Target, a dTTP/UTP pyrophosphatase from unclassified Deltaproteobacteria (possibly one domain of it): MKKLILASASPRRKELLHEAGYFFEIRKSLIQETLNPNLSPKENAIALAKQKAFDVSQRNQGIILAADTLVVVQNHVLGKPKDLKEACHMLSLLSGNTQEVITGFCVFDTDTQNSVCNAVSTKIIFRKLTEEEIKNYVETEKPLDKAGAYAIQEKGDAFIEKMEGSVSNVVGLPMEEVGKILETFGILRGG

Starting binder, a 63-residue minibinder: EEEESDEEEEREFKRTLRRFRRAFRRGNVRLMIRIFRRYLRRSRNEKYQYRFLFAYLLYFFFQ

Folding the sequences together gives this model.
Amino acid sequence: MKKLILASASPRRKELLHEAGYFFEIRKSLIQETLNPNLSPKENAIALAKQKAFDVSQRNQGIILAADTLVVVQNHVLGKPKDLKEACHMLSLLSGNTQEVITGFCVFDTDTQNSVCNAVSTKIIFRKLTEEEIKNYVETEKPLDKAGAYAIQEKGDAFIEKMEGSVSNVVGLPMEEVGKILETFGILRGG
Amino acid sequence: EEEESDEEEEREFKRTLRRFRRAFRRGNVRLMIRIFRRYLRRSRNEKYQYRFLFAYLLYFFFQ
């Protein structure tokens, strides 16, 4: 049986594969992860996953699983806000819109050079938020001390109205689809 | 009764979120993932599921 190699240092992806019952090794990709502005976010996620798998394949033999996850609203890849003004702007973008968590993945067999690459999107739909809700949230839920994060939405209605798609995709890997593809490469749970 | 069930769910949400925060402060990503996934699987109320989902997104994607 060929060995499974996870081409990711993500603790979240490691935990997903482990809980699903796979035996695998971890080999971190050495590529510089750069978004191509000429590609859609979905295309970028696939391209980055493919680059990671190919890079790891240069030094390893087996079935390589690589992935890349982007968080997107209105074709903008979201980053961490620098200050309260940016946090308000981010929430204003999300208000009444759909956020997507897009994971591109690639499964690559180093012996045959066969690969399957695809992307999975989970949609997170936000209700309309008032300016007061956004301001109150950002001002009240500021980062806690240096050890902390803080509770979000302890008061009022949830900001997220609906989630459509895979929960494991939000965590880091769309295990429903990844599991199917791994099986076609001869990788089964429990070895 | 709906009102008592809602209060019970609110207490469970708050308790779960405190456990999640403690795991975060300790750097225990494995535990954070298990708490998050279990809560979403077992919670009966989408309102609390989505409140916790937003907390997860903040801890991993927006901060």

The binder meets the target with three helices and a short tail. Helix 1 lies against target residues 147 to 154, and helix 2 runs past the charged R12, E15 and E19 toward V167 and V171. Helix 3 reaches a largely hydrophobic surface that includes target I124, F126, F159 and I160, and the tail ends near L78 and K80. All structures and binding effects here come from computation, not experiment.

The starting binder is the first baseline, and any design that ranks higher replaces it.

Problem: What does F36A/Y56D do in helices 2 and 3?

Solution: F36A/Y56D is predicted to bind far worse. Binder F36 and Y56 both rest on target V171, and Y56 also touches V170 and hydrogen-bonds to the V171 backbone. The new design cannot be placed reliably on the target. Shrinking one ring and swapping the other for a charge probably leaves the valines poorly covered.

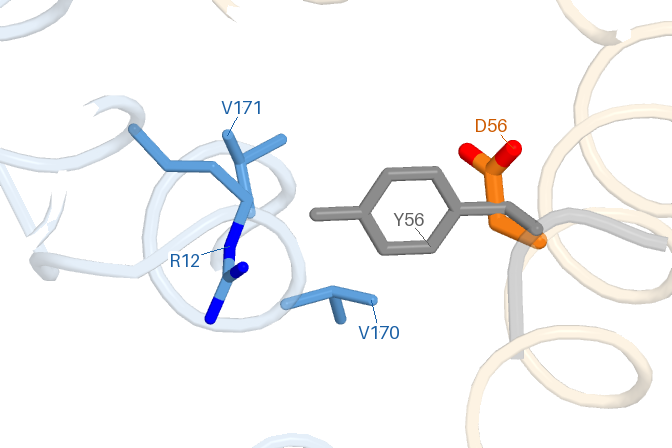
Y56D near target R12, V170 and V171, with the old side chain gray, the new one orange and target residues blue. Only one of the repeated predictions is pictured each time, with dashes for its possible hydrogen bonds; the text follows the consensus of the predictions, so the two can differ.

Problem: How does R21E/F62Y, in helix 1 and the tail, compare?

Solution: R21E/F62Y comes out ahead in the prediction and becomes the baseline. Binder F62 touches target L78, whereas Y62 packs against M90, L94 and Q99 and hydrogen-bonds to Q99. Tyrosine suits a patch that mixes greasy and polar groups. Binder E21 gives up a salt bridge to target E154 but keeps Y150 and adds A147. Either substitution could be behind the gain.

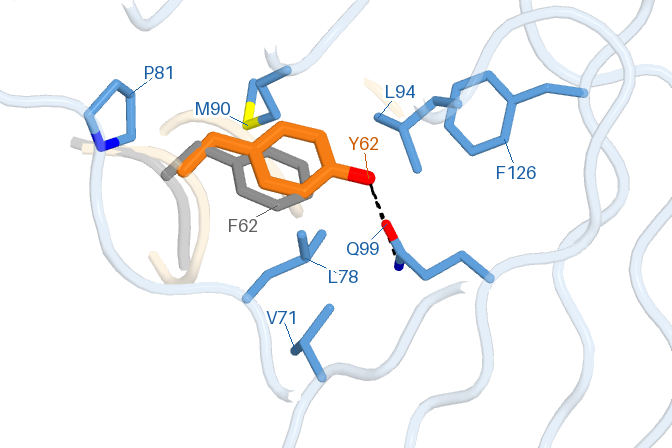
F62Y among target L78, M90, L94 and Q99.

Problem: What happens with R51I in helix 3?

Solution: Predicted binding is far weaker with R51I. Binder R51 hydrogen-bonds to the backbone of target Q153 and E154 and lies against A158. Isoleucine has neither the reach nor the donor groups for those bonds, which may be why no convincing complex emerges.

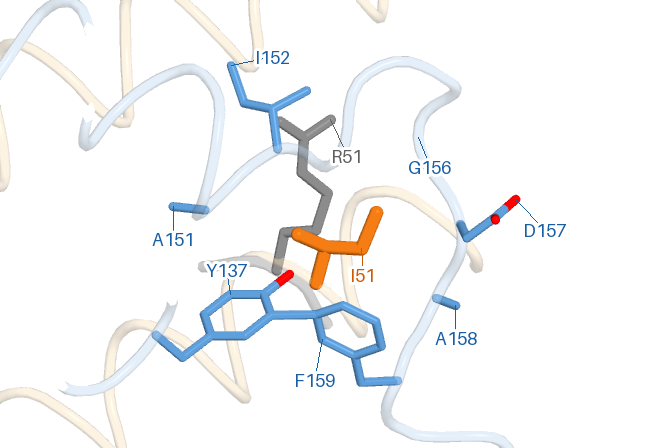
R51I near target I152, G156, D157 and A158.

Problem: And F54H, one turn further along?

Solution: F54H ranks far lower. Binder F54 nestles among target L91, F126, Y137, I152, Q153, F159 and I160. Histidine gains a hydrogen bond to Q153 but loses L91, F126 and I152. A smaller, more polar ring appears to fill this hydrophobic pocket poorly.

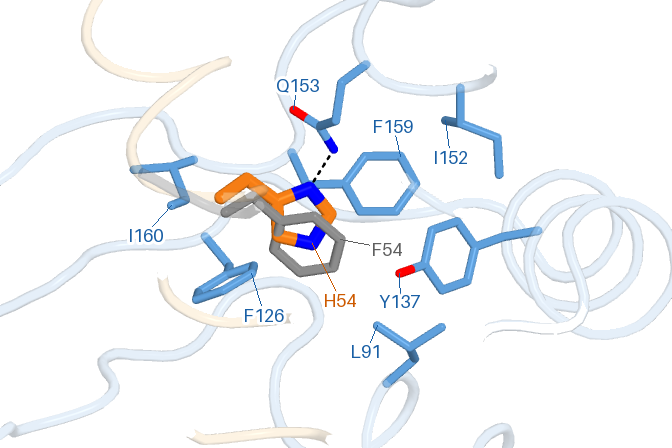
F54H among target L91, F126, Y137, Q153 and F159.

Problem: How does R37S/F54Y/F60M fare?

Solution: R37S/F54Y/F60M is expected to be a much weaker binder. In helix 2, S37 only grazes target V171, losing arginine's salt bridge to E19 and its packing on L16. Binder Y54 hydrogen-bonds to target Y137 but loses L91, I152 and Q153, while M60 touches target R12 as F60 does. The blame cannot be divided, though a polar ring at 54 again trades packing for a hydrogen bond.

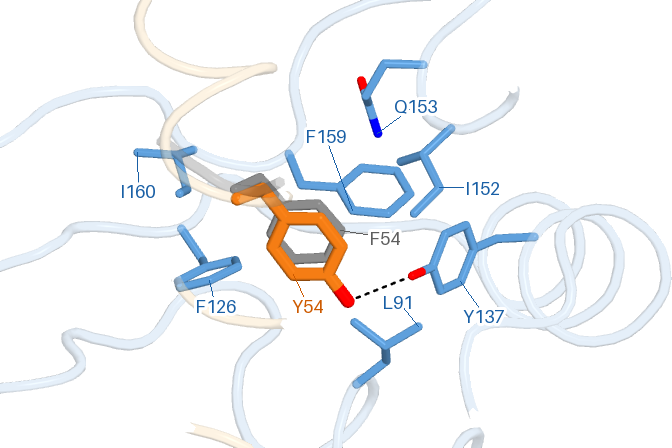
F54Y among target L91, F126, Y137 and I160.

Problem: What about phenylalanine at three positions, K14F/R51F/L57F?

Solution: K14F/R51F/L57F falls far behind in the prediction. In the baseline, binder K14 in helix 1 touches target E154, R51 bonds to the backbone there, and L57 in helix 3 sits on target I124. The variant has no dependable pose. Phenylalanine cannot make arginine's hydrogen bonds, so the result fits R51I, but the other two rings may also contribute.

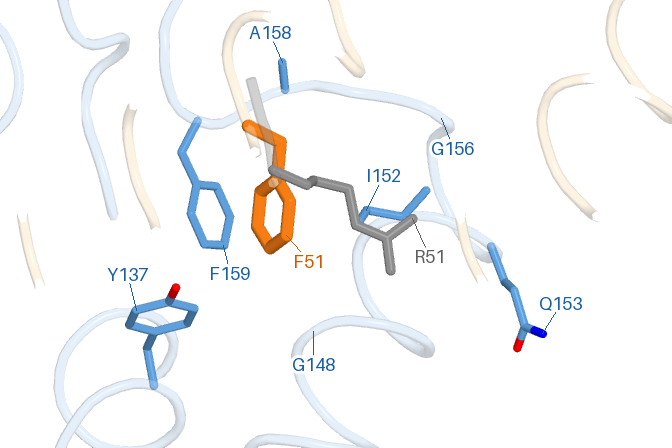
R51F near target I152, Q153 and A158.

Problem: Does F61L, at the end of helix 3, change anything?

Solution: Predicted binding is about the same with F61L, and the baseline stays. Binder F61 lies on target T69 and V71, while leucine keeps V71 and exchanges T69 for V101. One hydrophobic contact seems to stand in for another.

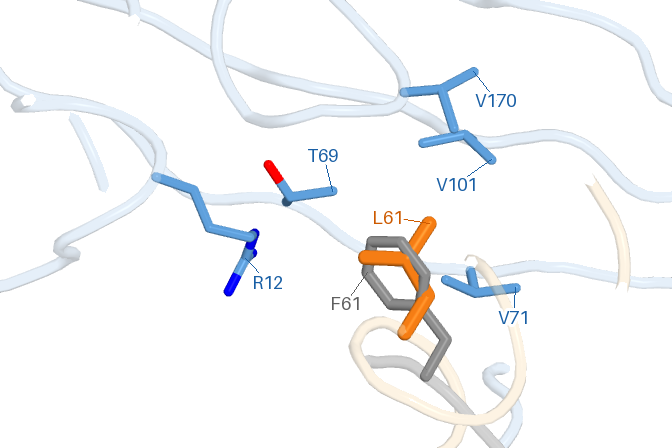
F61L beside target T69, V71 and V101.

Problem: Where does R51Q/L53F/L57W, all in helix 3, land?

Solution: R51Q/L53F/L57W ranks far lower. Binder L53 normally fits against target I124, I160 and M163, with L57 also on I124, but this design yields no trustworthy pose. The larger rings may crowd that surface. Glutamine can donate hydrogen bonds, yet it is shorter than arginine and uncharged, so it may not replace R51's links to the target backbone.

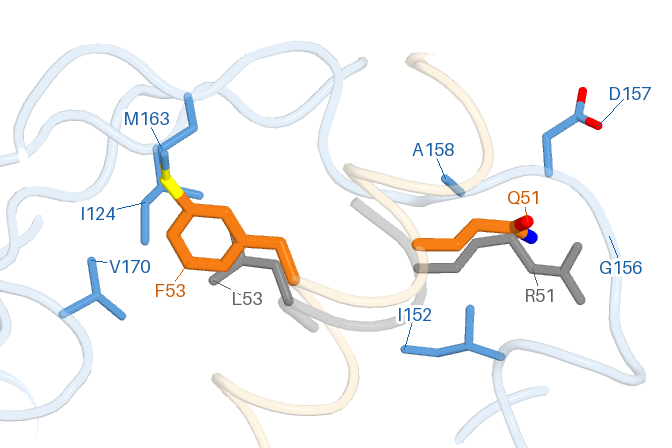
R51Q and L53F near target I124, I152, A158 and M163.

Problem: What is the effect of L17F/F61I/Q63N?

Solution: L17F/F61I/Q63N is predicted to bind worse. Binder residue 17, in helix 1, moves from target Y150 to I152, and I61 keeps V71 but loses T69. In the tail, Q63 hydrogen-bonds to the backbone of target P143 and touches K146, whereas the shorter N63 just brushes K80. Several small losses may add up here.

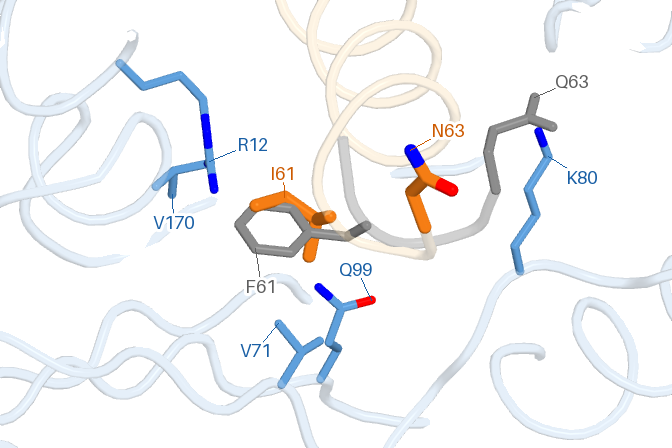
Q63N and F61I near target R12, V71 and K80, with the old binder laid onto the new pose.

Problem: How does helix 2 respond to F36N/L40I?

Solution: Predicted binding is much weaker for F36N/L40I. Binder F36 and L40 cover target V171 and V167 respectively, and the altered binder finds no clear placement. Polar asparagine is a poor partner for valine, and isoleucine branches closer to the backbone than leucine does. Both designs lacking F36 drop sharply, although neither changes it alone.

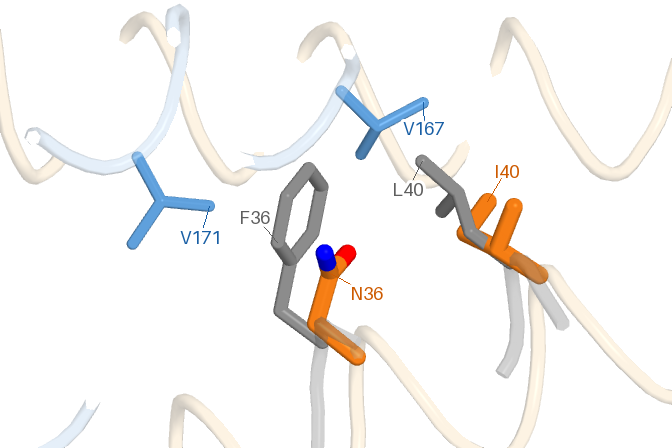
F36N and L40I beside target V167 and V171.

Problem: What comes of R34F/F61W/Q63E?

Solution: R34F/F61W/Q63E comes out behind in the prediction. Binder R34 touches target E15, but F34 has no lasting partner. Binder W61 spreads over target V71, L78 and M90, and E63 leaves P143 and K146 for a salt bridge with R12. Meanwhile binder Y62 loses target L94 and Q99, hydrogen bond included, suggesting that the bulky tryptophan or the shifted tail displaces it.

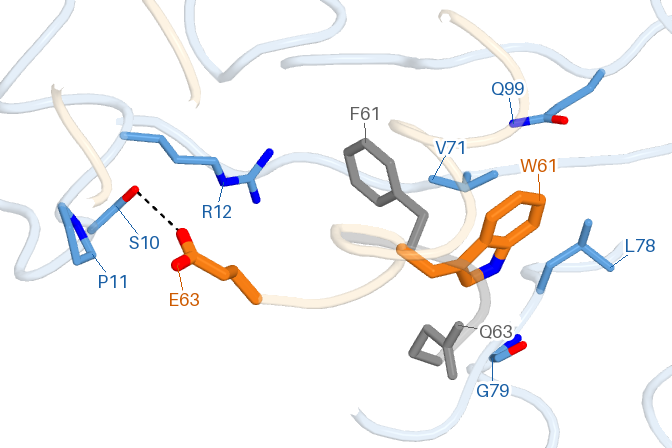
F61W and Q63E near target R12, V71, L78 and Q99.

Problem: What does F61Y do on its own?

Solution: F61Y is expected to be a stronger binder and is the new baseline. The ring still lies on target T69 and V71, and tyrosine adds hydrogen bonds to R12 and the V170 backbone. Unlike the polar rings at binder position 54, it gains bonds without giving up its own packing. That apparently outweighs losses elsewhere, including binder Y56's hydrogen bond to target R12.

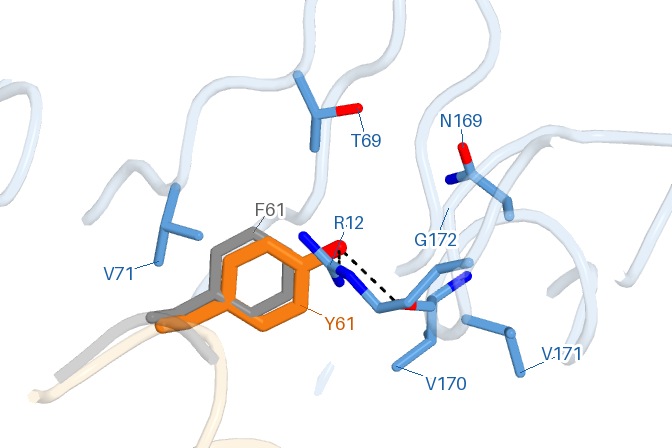
F61Y among target R12, T69, V71 and V170.

Problem: How does L58M in helix 3 compare?

Solution: L58M ranks about level with the baseline and is not kept. Binder L58 touches target A151, and methionine touches P143 instead. Two similarly sized hydrophobic side chains seem to serve equally well.

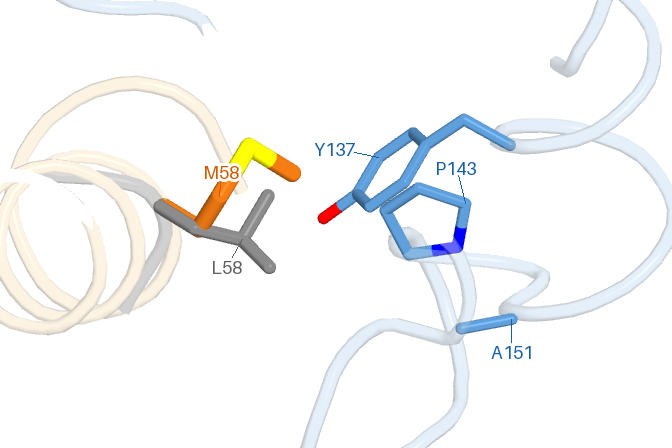
L58M near target Y137, P143 and A151.

Problem: What follows from R30S/I33T/Y56F?

Solution: R30S/I33T/Y56F is predicted to bind better and takes over as the baseline. In helix 2, S30 loses arginine's salt bridge to target E15, and T33 keeps E15 but lets go of R12 and V171. Binder F56 drops the hydrogen bond to the V171 backbone while packing against target R12, V170 and V171, and binder Y61 gains packing on V170. A better fit around the valines is plausible, but no substitution is isolated and the contacts do not fully explain the gain.

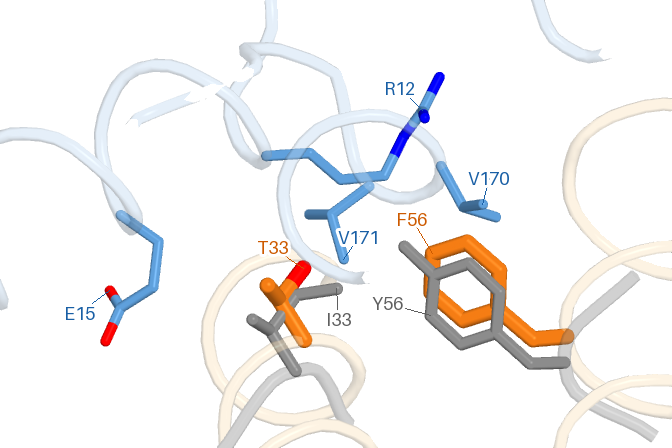
Y56F and I33T near target R12, E15, V170 and V171.

Problem: What about F13M in helix 1?

Solution: Predicted binding is far weaker with F13M. Binder F13 hardly reaches target Q153, and M13 hardly reaches I152. Elsewhere, binder Y61 loses its packing on target V170 and R51 gains a bond to the G156 backbone. These shifts do not account for so large a drop; F13 may help hold the binder's own helices in place.

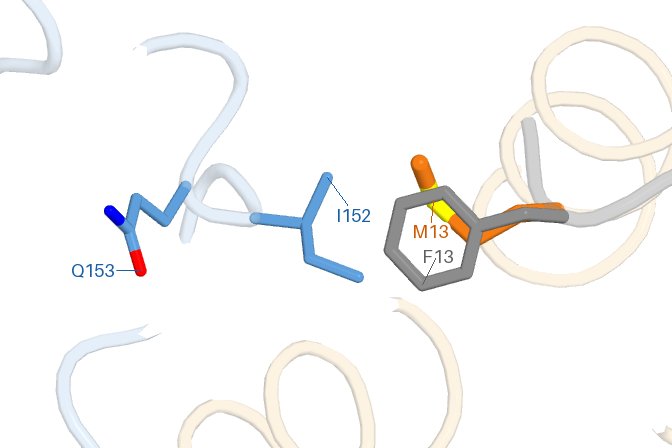
F13M near target I152 and Q153.

Problem: Does V29E/S30R, early in helix 2, make a difference?

Solution: V29E/S30R is roughly even in the prediction, so the baseline holds. Binder E29 keeps valine's contact with target P11 but loses R12. Binder R30 restores the salt bridge to target E15 while sitting close to the target's positively charged K14, so the gains and costs may cancel.

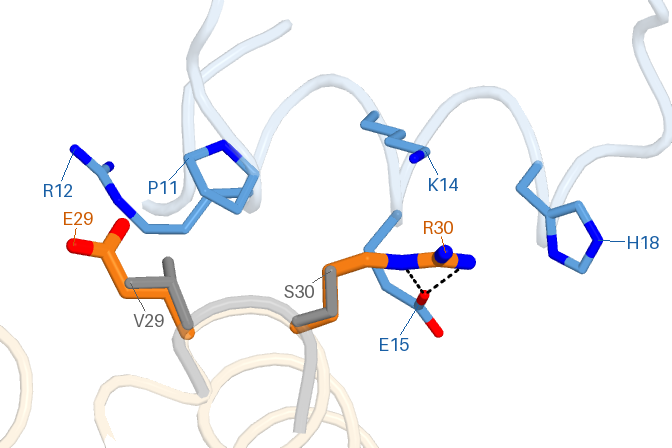
S30R and V29E near target P11, R12, K14 and E15.

Problem: How does K47R/Y62F fare?

Solution: K47R/Y62F ranks lower. Binder K47 only skims the target, and R47 forms a salt bridge with D157. Binder F62 still touches target L94 and Q99 but loses L78, M90 and the hydrogen bond to Q99. This fits the earlier gain with F62Y and points toward the hydroxyl, though both designs carry a second substitution.

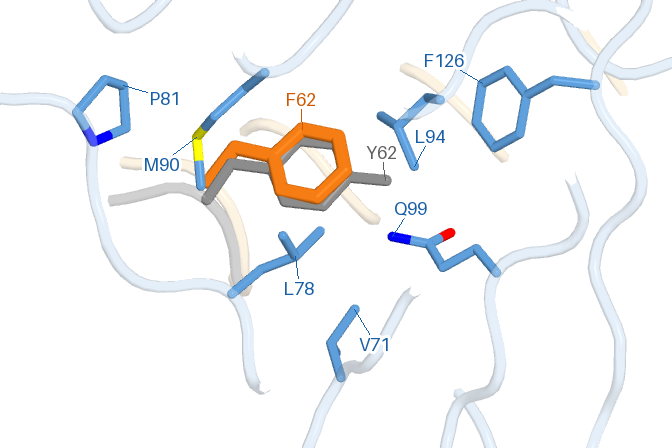
Y62F among target L78, M90, L94 and Q99.

The best design overall carries R21E/R30S/I33T/Y56F/F61Y/F62Y. It is predicted to bind far better than the starting binder, with a confidently modelled interface.

Final sequence: EEEESDEEEEREFKRTLRRFERAFRRGNVSLMTRIFRRYLRRSRNEKYQYRFLFAFLLYFYYQ

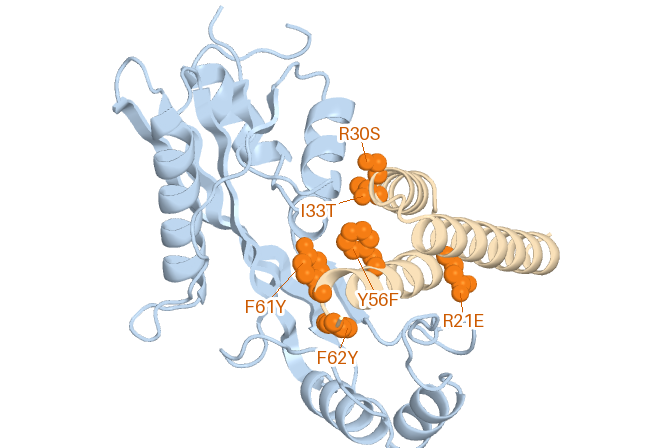
The whole final complex, with the target pale blue, the binder pale orange and side chains that differ from the start as orange spheres.

For this target, the predictions favor a hydrophobic interface with a few well-placed hydrogen bonds. The clearest preferences are binder F54 in the pocket formed by target L91, F126, Y137, F159 and I160, binder R51 reaching the backbone around target E154, and binder Y61 bonding to target R12 and V170. Binder F13 is also worth keeping, despite its minimal target contact.

Designs with combined substitutions give softer support for the rest. They favor binder F36 and F56 over target V171, L40 on V167, and leucines at 53 and 57 against I124. They also favor binder R37 paired with target E19, and Y62 bonded to target Q99. Position 58 accepts leucine or methionine, and 29 and 30 appear tolerant.

The predictions argue against polar rings at binder position 54, replacing R51, small or polar residues at 36 and 56, and probably extra bulk at 53 and 57. A new hydrogen bond or salt bridge is no guarantee of better predicted binding, and it looks most useful when the packing around it survives.